User: The target is a rhodanese domain-containing protein from Hyphomonadaceae, and the binder is a nanobody. How does the starting design sit?

Target: MGLFDKLFGGSSRPAIPQIDPADANDRVRKKQLILVDVRTESEWESGIPKGAHTVTLGDPRMVDTIYGFMKEDASAPVAVICRSGMRSGRAAKLLAGAGFTDVSNVRGGMMAWTAANLPVKQYRK

Starting design: EVQLVESGGGLVQPGGSLRLSCAASDYNVSGYNVGWYRQAPGKGREFVAAILITGRTDYADSVKGRFTISRDNSKNTVYLQMNSLRAEDTAVYYCAAVVLTVDNEDYWGQGTQVTVSS

The two are predicted to dock like this:
């Protein structure tokens, strides 16, 4: 099972750190964190976190697109968010596998974000 | 469909050098993790080197300092420069590309033979 470990981002990677929604929001507002909503476009139509970028987990260009959001700085802090944290956990692992070094998953996703009354904005194409 | 074509293999004396090429069609190599694997007769395929989407590289311990992986996006090609070749480097070398998606699709070339004759 180790044949592709290096191409998938290694065989034994540390668990992806979780970040609480309030902490993520604070760092986004201070321009110290890039936040990416990896839900579907139809889900974005109900609102996205204020300051977030969007690219769906199913997009084969997701990793390359996020690299562009980070101005091709693989060391810049990035967090991913989905509805509950499950999809964004998978997205975070793909980013780590591509060589991003500071990747976090937003704990509890948009469910926790909205429960904490954190800012959302309208998705615009 | 993604197609990978390896070239640059051949017969070389110990201590010699070869440069392998992995040319891609129907995709940009910059969007994939790309690597080289090798398989000696009677053995399984083993990892040699990788270049990730972000440009980060990794190498098997047995080739560190002797082999260099690189990518030229303008030619849509990944290279493996192999220096200080040894008899134990004799193998078929395969290029592989992995799409980092939920499905984790992978693609392989047909291989190119490297023979280091003692």
């Amino acid at each position: 099972m180790g044949l592709f470990d290096k191409l998938f981002g290694g065989s034994s990677r540390p668990a992806i750190p979780q970040i609480d929604p309030a902490d993520a929001n604070d760092r986004v507002r201070k321009k110290q964190l890039i936040l990416v909503d990896v839900r579907t476009e139809s889900e974005w139509e109900s609102g996205i976190p204020k300051g977030a970028h969007t690219v769906t987990l199913g997009d084969p260009r997701m990793v390359d697109t996020i690299y562009g959001f980070m101005k091709e700085d693989a060391s810049a802090p990035v967090a991913v968010i989905c509805r509950s944290g499950m999809r964004s956990g998978r997205a975070a692992k793909l980013l780590a596998g591509a060589g991003f070094t500071d990747v976090s998953n937003v704990r509890g996703g948009m469910m926790a974000w909205t429960a904490a009354n954190l800012p959302v904005k309208q998705y615009r194409k | 469909e993604v197609q990978l074509v390896e070239s640059g293999g051949g017969l070389v004396q110990p201590g010699g050098s070869l440069r392998l090429s992995c040319a891609a069609s129907d995709y940009n190599v910059s969007g994939y993790n790309v690597g080289w694997y090798r398989q000696a007769p009677g053995k399984g395929r083993e990892f040699v080197a990788a270049i990730l989407i972000t440009g980060r590289t990794d190498y098997a311990d047995s080739v560190k300092g002797r082999f260099t992986i690189s990518r030229d996006n303008s030619k849509n090609t990944v290279y493996l420069q192999m220096n200080s070749l040894r008899a134990e480097d004799t193998a078929v070398y395969y290029c592989a590309a992995v799409v980092l998606t939920v499905d984790n699709e992978d693609y392989w070339g047909q291989g190119t033979q490297v023979t280091v004759s003692s």

Reply: It covers the target's greasy N-terminal stretch and a patch around target Ala98. Numbering is sequential along each chain, not by an antibody scheme. The binder's framework residues Tyr37, Phe47 and Trp108 meet target Leu3, Phe4, Lys6 and Leu7. In CDR2, Leu52, Ile53 and Thr54 surround target Ala98, and Asp58 forms a salt bridge with target Lys6. In CDR3, Leu100 lies against target Phe8, Leu94 and Ala98. All structures and binding outcomes here come from computation, not measurement.

User: What does changing the binder's valine 99 to leucine do?

Reply: The variant is expected to be a stronger binder and becomes the incumbent. This CDR3 position goes from no steady contact to grazing target Pro60. Elsewhere, binder Asn33, Tyr37 and Phe47 pick up target Phe4, while hydrogen bonds to the target's Leu3 and Leu7 backbone disappear. So light a touch at 99 hardly explains the gain.

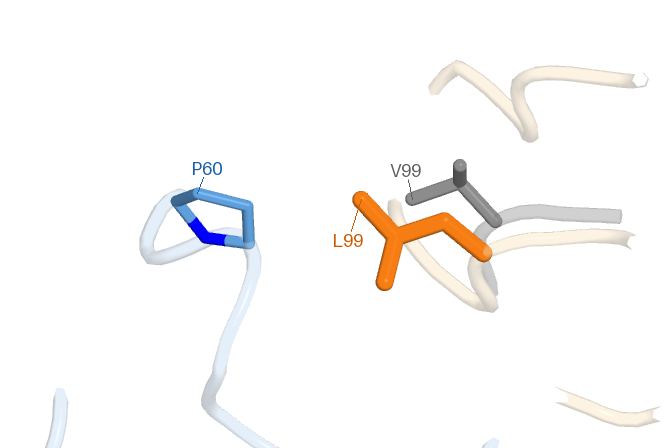
Valine 99 to leucine near target Pro60, with the old side chain gray, the new one orange and target residues blue. Here and below, any dashes link polar atoms that lie close in one sampled model; the text goes by what most predictions agree on, which may be fewer bonds.

User: And aspartate 106 to glutamate?

Reply: It scores about level, so the incumbent stays. The longer CDR3 side chain keeps its charge and trades target Leu3 for Phe4 and Phe8, apparently an even exchange.

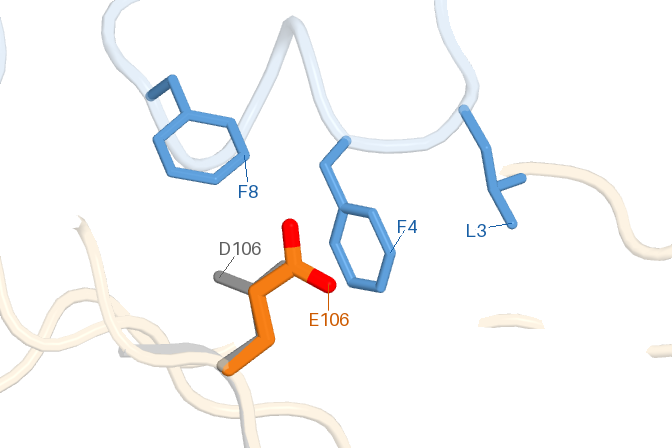
Aspartate 106 to glutamate, with target Leu3, Phe4 and Phe8.

User: What about leucine 52 to proline, threonine 54 to serine, arginine 56 to glycine and threonine 57 to isoleucine together?

Reply: That scores far below the incumbent, with no reliable placement on the target. Among these CDR2 residues, Leu52 had covered target Leu7, Phe8 and Ala98, and Thr54 had hydrogen-bonded to the Ala98 backbone. Proline could distort the loop and serine offers less packing surface, but neither is tested alone.

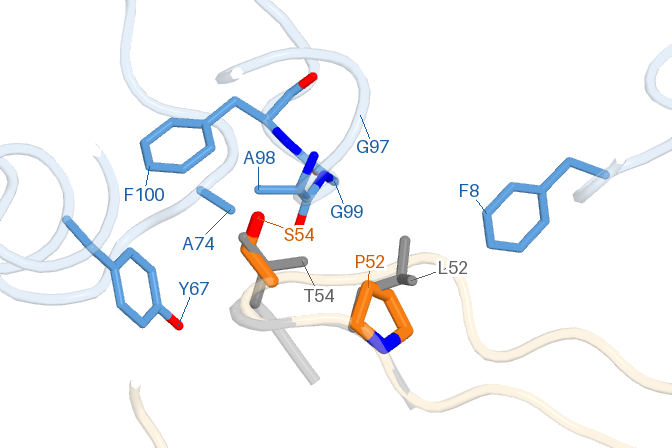
Leucine 52 to proline and threonine 54 to serine, overlaid on the earlier pose near target Phe8, Tyr67 and Ala98.

User: Leucine 52 to phenylalanine, on its own?

Reply: It is inferior by the score. The ring keeps target Ala98 but loses Leu7 and Phe8, which suggests that leucine's shape bridges the two patches better.

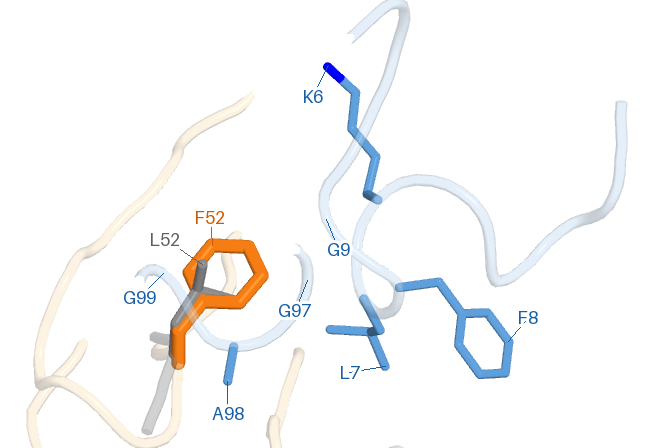
Leucine 52 to phenylalanine, with target Leu7, Phe8 and Ala98.

User: How does glycine 31 to isoleucine fare?

Reply: This substitution scores above the incumbent and is carried forward. In CDR1, glycine only brushed target Arg61, whereas isoleucine rests against target Asp64. It cannot pair with that charge, so the benefit probably comes from added surface at the interface's edge.

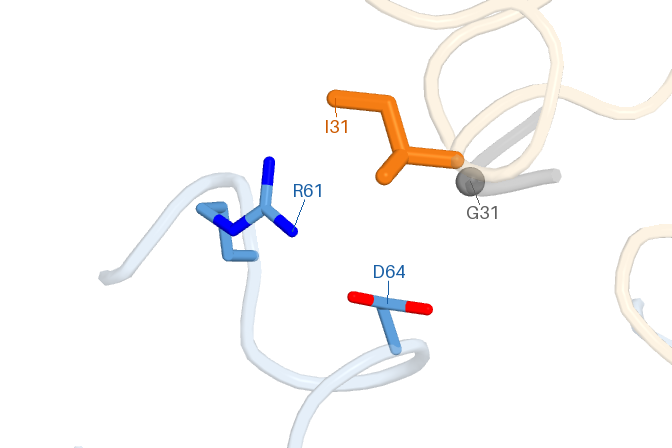
Glycine 31 to isoleucine, with target Arg61 and Asp64.

User: Leucine 100 to phenylalanine?

Reply: The variant is expected to be a far weaker binder. Leu100 sits against target Ala98 in the incumbent, and with phenylalanine the model finds no dependable pose. The ring may be too bulky there.

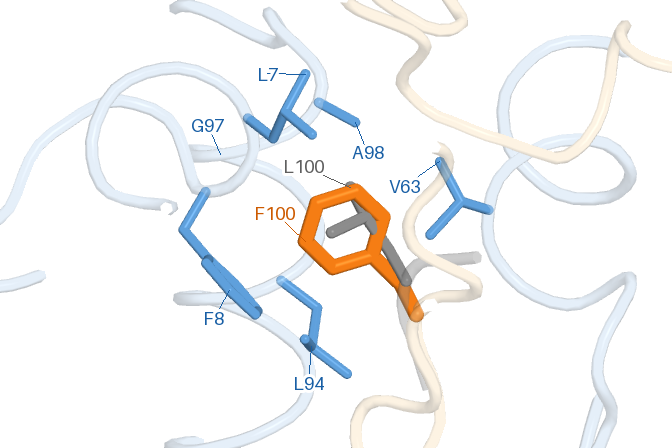
Leucine 100 to phenylalanine, with target Phe8, Leu94 and Ala98.

User: Take isoleucine 31 to arginine, leucine 100 to asparagine, aspartate 106 to leucine and tyrosine 107 to methionine.

Reply: Together they score far below the incumbent, and the docking becomes uncertain. The original residues touched target Asp64, Ala98 and Leu3. Arginine might complement Asp64, but asparagine puts a polar amide on a nonpolar patch. Their effects cannot be separated.

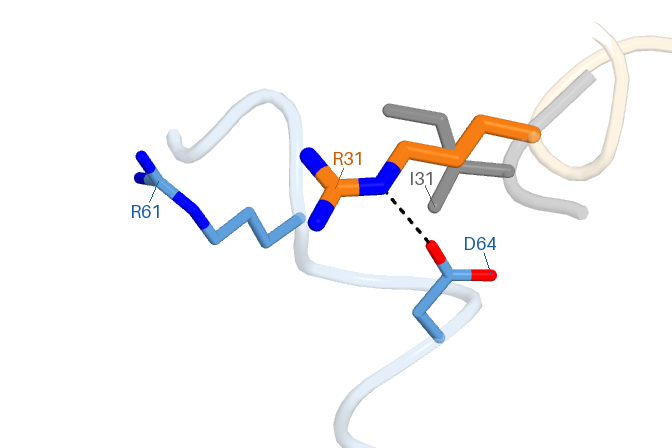
Isoleucine 31 to arginine, with target Arg61 and Asp64.

User: What of serine 30 to glycine, asparagine 33 to aspartate, glycine 35 to proline and aspartate 58 to asparagine?

Reply: The set is far inferior by the score, and the binder sits differently. Its residue 33 loses target Phe4 and a hydrogen bond to the Gly97 backbone, which a charged aspartate cannot donate. Residue 58 moves from target Leu7 and Phe8 to Tyr67 and Ala98. Proline may also strain the binder's strand, though no single cause is established.

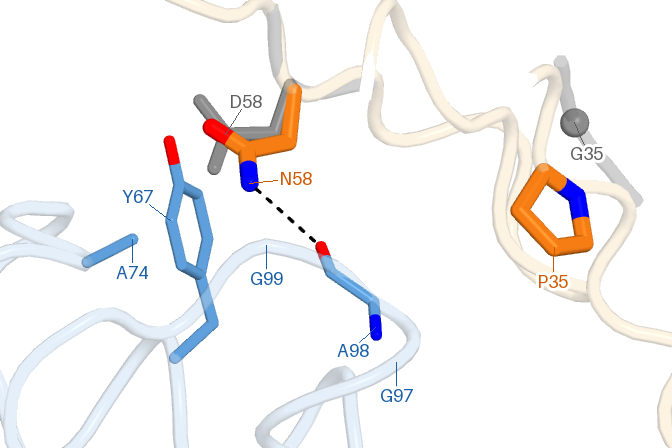
Aspartate 58 to asparagine and glycine 35 to proline near target Tyr67, Gly97 and Ala98, with the old binder overlaid on the variant's pose.

User: Alanine 50 to aspartate, threonine 57 to serine, aspartate 58 to glutamine and leucine 99 to aspartate?

Reply: Much weaker binding is predicted, without a trustworthy pose. Binder Ala50 had nestled against target Phe4 and Leu7, and Leu99 had grazed Pro60. Placing charges beside those nonpolar residues is plausibly costly, but the other substitutions may contribute.

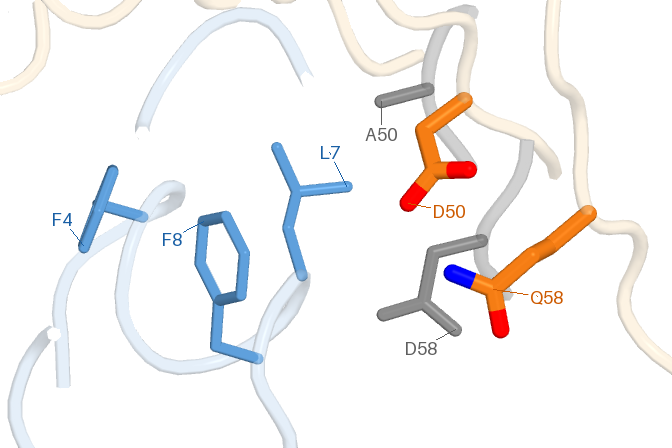
Aspartate 58 to glutamine and alanine 50 to aspartate, with target Phe4, Leu7 and Phe8.

User: How about aspartate 106 to glutamate again, now with Ile31 present?

Reply: The score is essentially unchanged, and the incumbent remains. Glutamate again swaps target Leu3 for Phe4 and Phe8, this time with a shift in pose. Either acid seems acceptable.

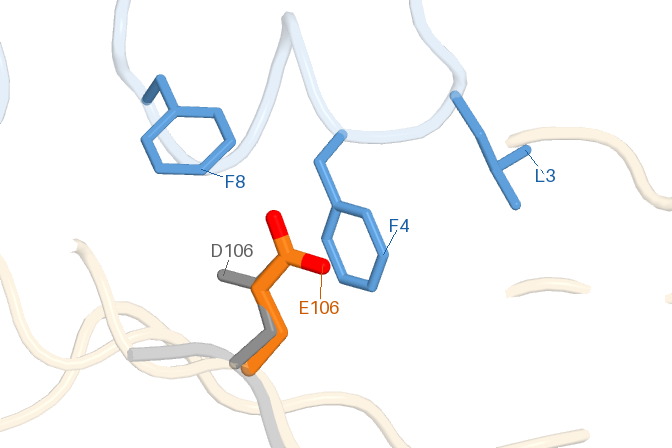
Aspartate 106 to glutamate in the Ile31 design, with target Leu3, Phe4 and Phe8.

User: Consider valine 34 to isoleucine, threonine 54 to phenylalanine, arginine 56 to isoleucine and alanine 96 to valine.

Reply: This variant scores far below the incumbent and has no convincing placement. Binder Thr54 had fitted among target Tyr67, Ala74, Gly99 and Phe100 while hydrogen-bonding to the target backbone. Phenylalanine adds bulk and removes the hydroxyl, making it a suspect, though the trial doesn't isolate it.

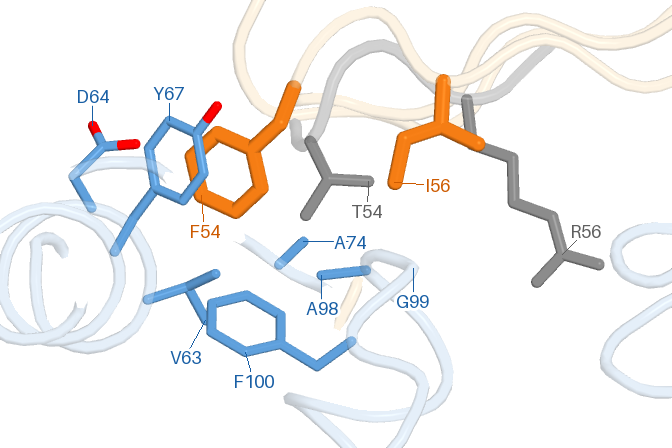
Threonine 54 to phenylalanine and arginine 56 to isoleucine, with target Tyr67, Ala74, Ala98 and Phe100.

User: Glycine 55 to arginine?

Reply: It is expected to be a much weaker binder. Glycine had no steady contact, and arginine gains a hydrogen bond to target Tyr67. However, binder Thr101 loses target Pro60, and binder Tyr37 loses its hydrogen bond to target Phe4. Perhaps the CDR2 turn needs glycine's backbone freedom.

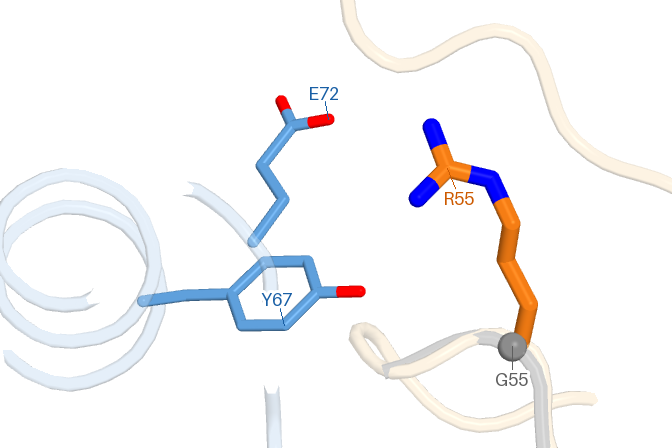
Glycine 55 to arginine, with target Tyr67 and Glu72.

User: What happens with leucine 100 to isoleucine?

Reply: It scores below the incumbent. The side chain leaves target Ala98 for Val63 and Leu94. Since the two residues are isomers and phenylalanine also does worse, this site appears to select for shape as well as greasiness.

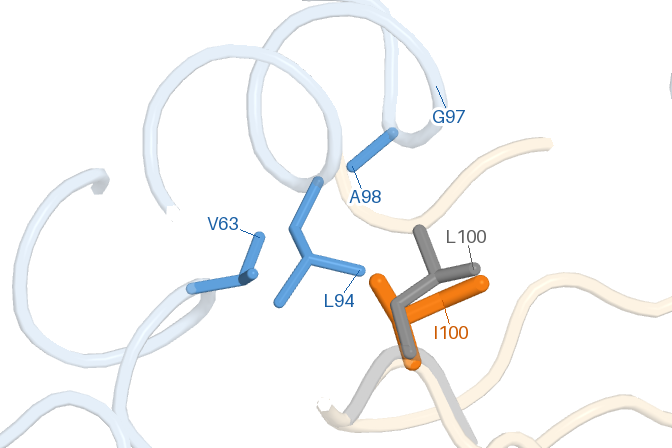
Leucine 100 to isoleucine, with target Val63, Leu94 and Ala98.

User: And isoleucine 53 to phenylalanine?

Reply: By the score, it is far inferior. The ring keeps target Val63 and Ala98 and adds Asp64 and Tyr67, and binder Tyr32 gains contacts too. But binder Ile31 loses target Asp64, and binder Tyr37 loses target Phe4. The extra bulk seems to unsettle the fit elsewhere.

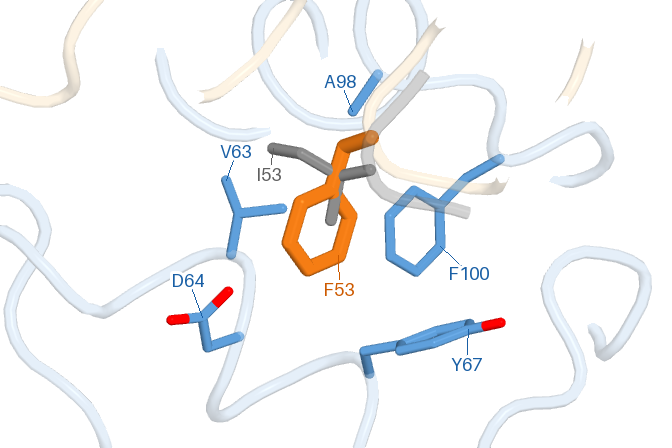
Isoleucine 53 to phenylalanine, with target Val63, Asp64, Tyr67 and Ala98.

User: Glycine 35 to tryptophan, isoleucine 53 to phenylalanine, leucine 100 to valine and threonine 101 to phenylalanine?

Reply: These score far below the incumbent, leaving the pose unresolved. The original residues met target Phe4, Val63, Ala98 and Pro60. Phe53 is already costly alone, and the other rings may add crowding.

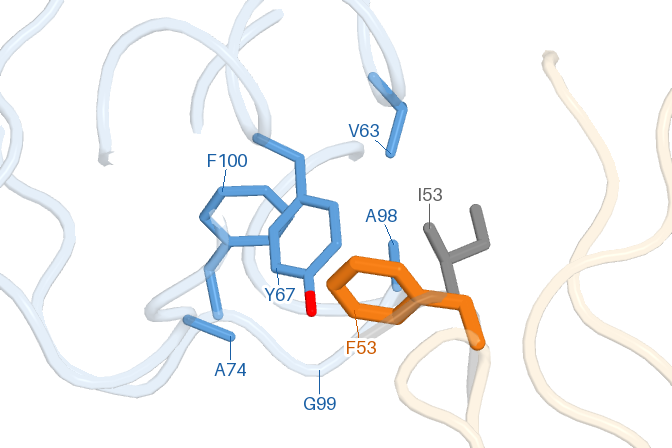
Isoleucine 53 to phenylalanine within the combined variant, with target Val63, Tyr67 and Ala98.

User: What about asparagine 28 to proline, aspartate 58 to tyrosine, glutamate 105 to serine and aspartate 106 to glutamate?

Reply: The combination is superior by the score and becomes the incumbent. Binder residue 58 moves from target Leu7 and Phe8 to Lys6, whose long side chain can suit an aromatic ring. Glu106 meets target Phe4 instead of Leu3, and binder Ile31 adds target Arg61. Positions 28 and 105 have no steady contact before or after. Glu106 alone made little difference, but no substitution can take the credit.

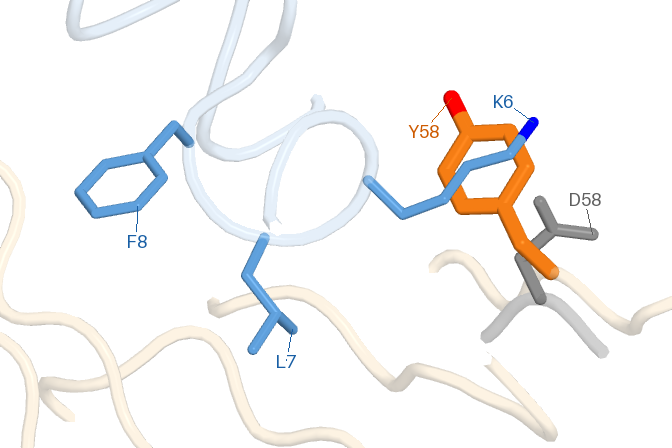
Aspartate 58 to tyrosine, with target Lys6, Leu7 and Phe8.

User: Which design is best overall?

Reply: That one, carrying Pro28, Ile31, Tyr58, Leu99, Ser105 and Glu106. It is expected to be a far stronger binder than the start, and its modelled interface is confident.

Final design: EVQLVESGGGLVQPGGSLRLSCAASDYPVSIYNVGWYRQAPGKGREFVAAILITGRTYYADSVKGRFTISRDNSKNTVYLQMNSLRAEDTAVYYCAAVLLTVDNSEYWGQGTQVTVSS

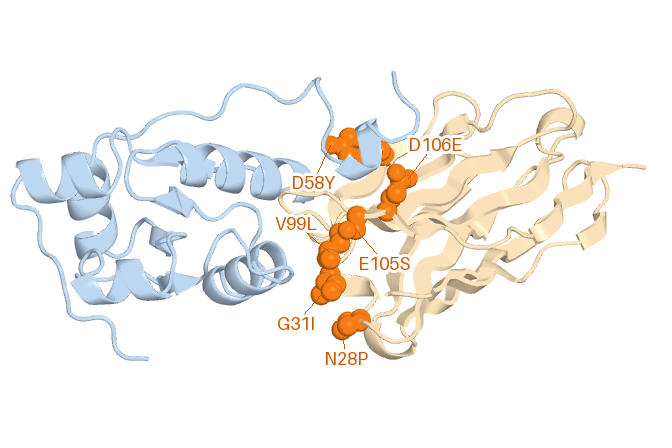
The final complex, with the target pale blue, the binder pale orange and side chains differing from the start as orange spheres.

User: What does this target want from a binder?

Reply: The predictions favor closely fitted aliphatic side chains around target Ala98: leucine at binder positions 52 and 100, and isoleucine at 53. Isoleucine at 31 and leucine at 99 help as well. The best design retains Asn33 and Thr54 for hydrogen bonds to the target backbone, and the aromatics Tyr37, Phe47 and Trp108 along the target's N-terminal stretch. Tyrosine is compatible with position 58, and either acid with 106.

The predictions disfavor phenylalanine at 52, 53 or 100, isoleucine at 100, and arginine in place of Gly55. Less certainly, they argue against new charges facing the nonpolar patches. Extra contacts alone are a poor guide, since they can come at the expense of the existing fit.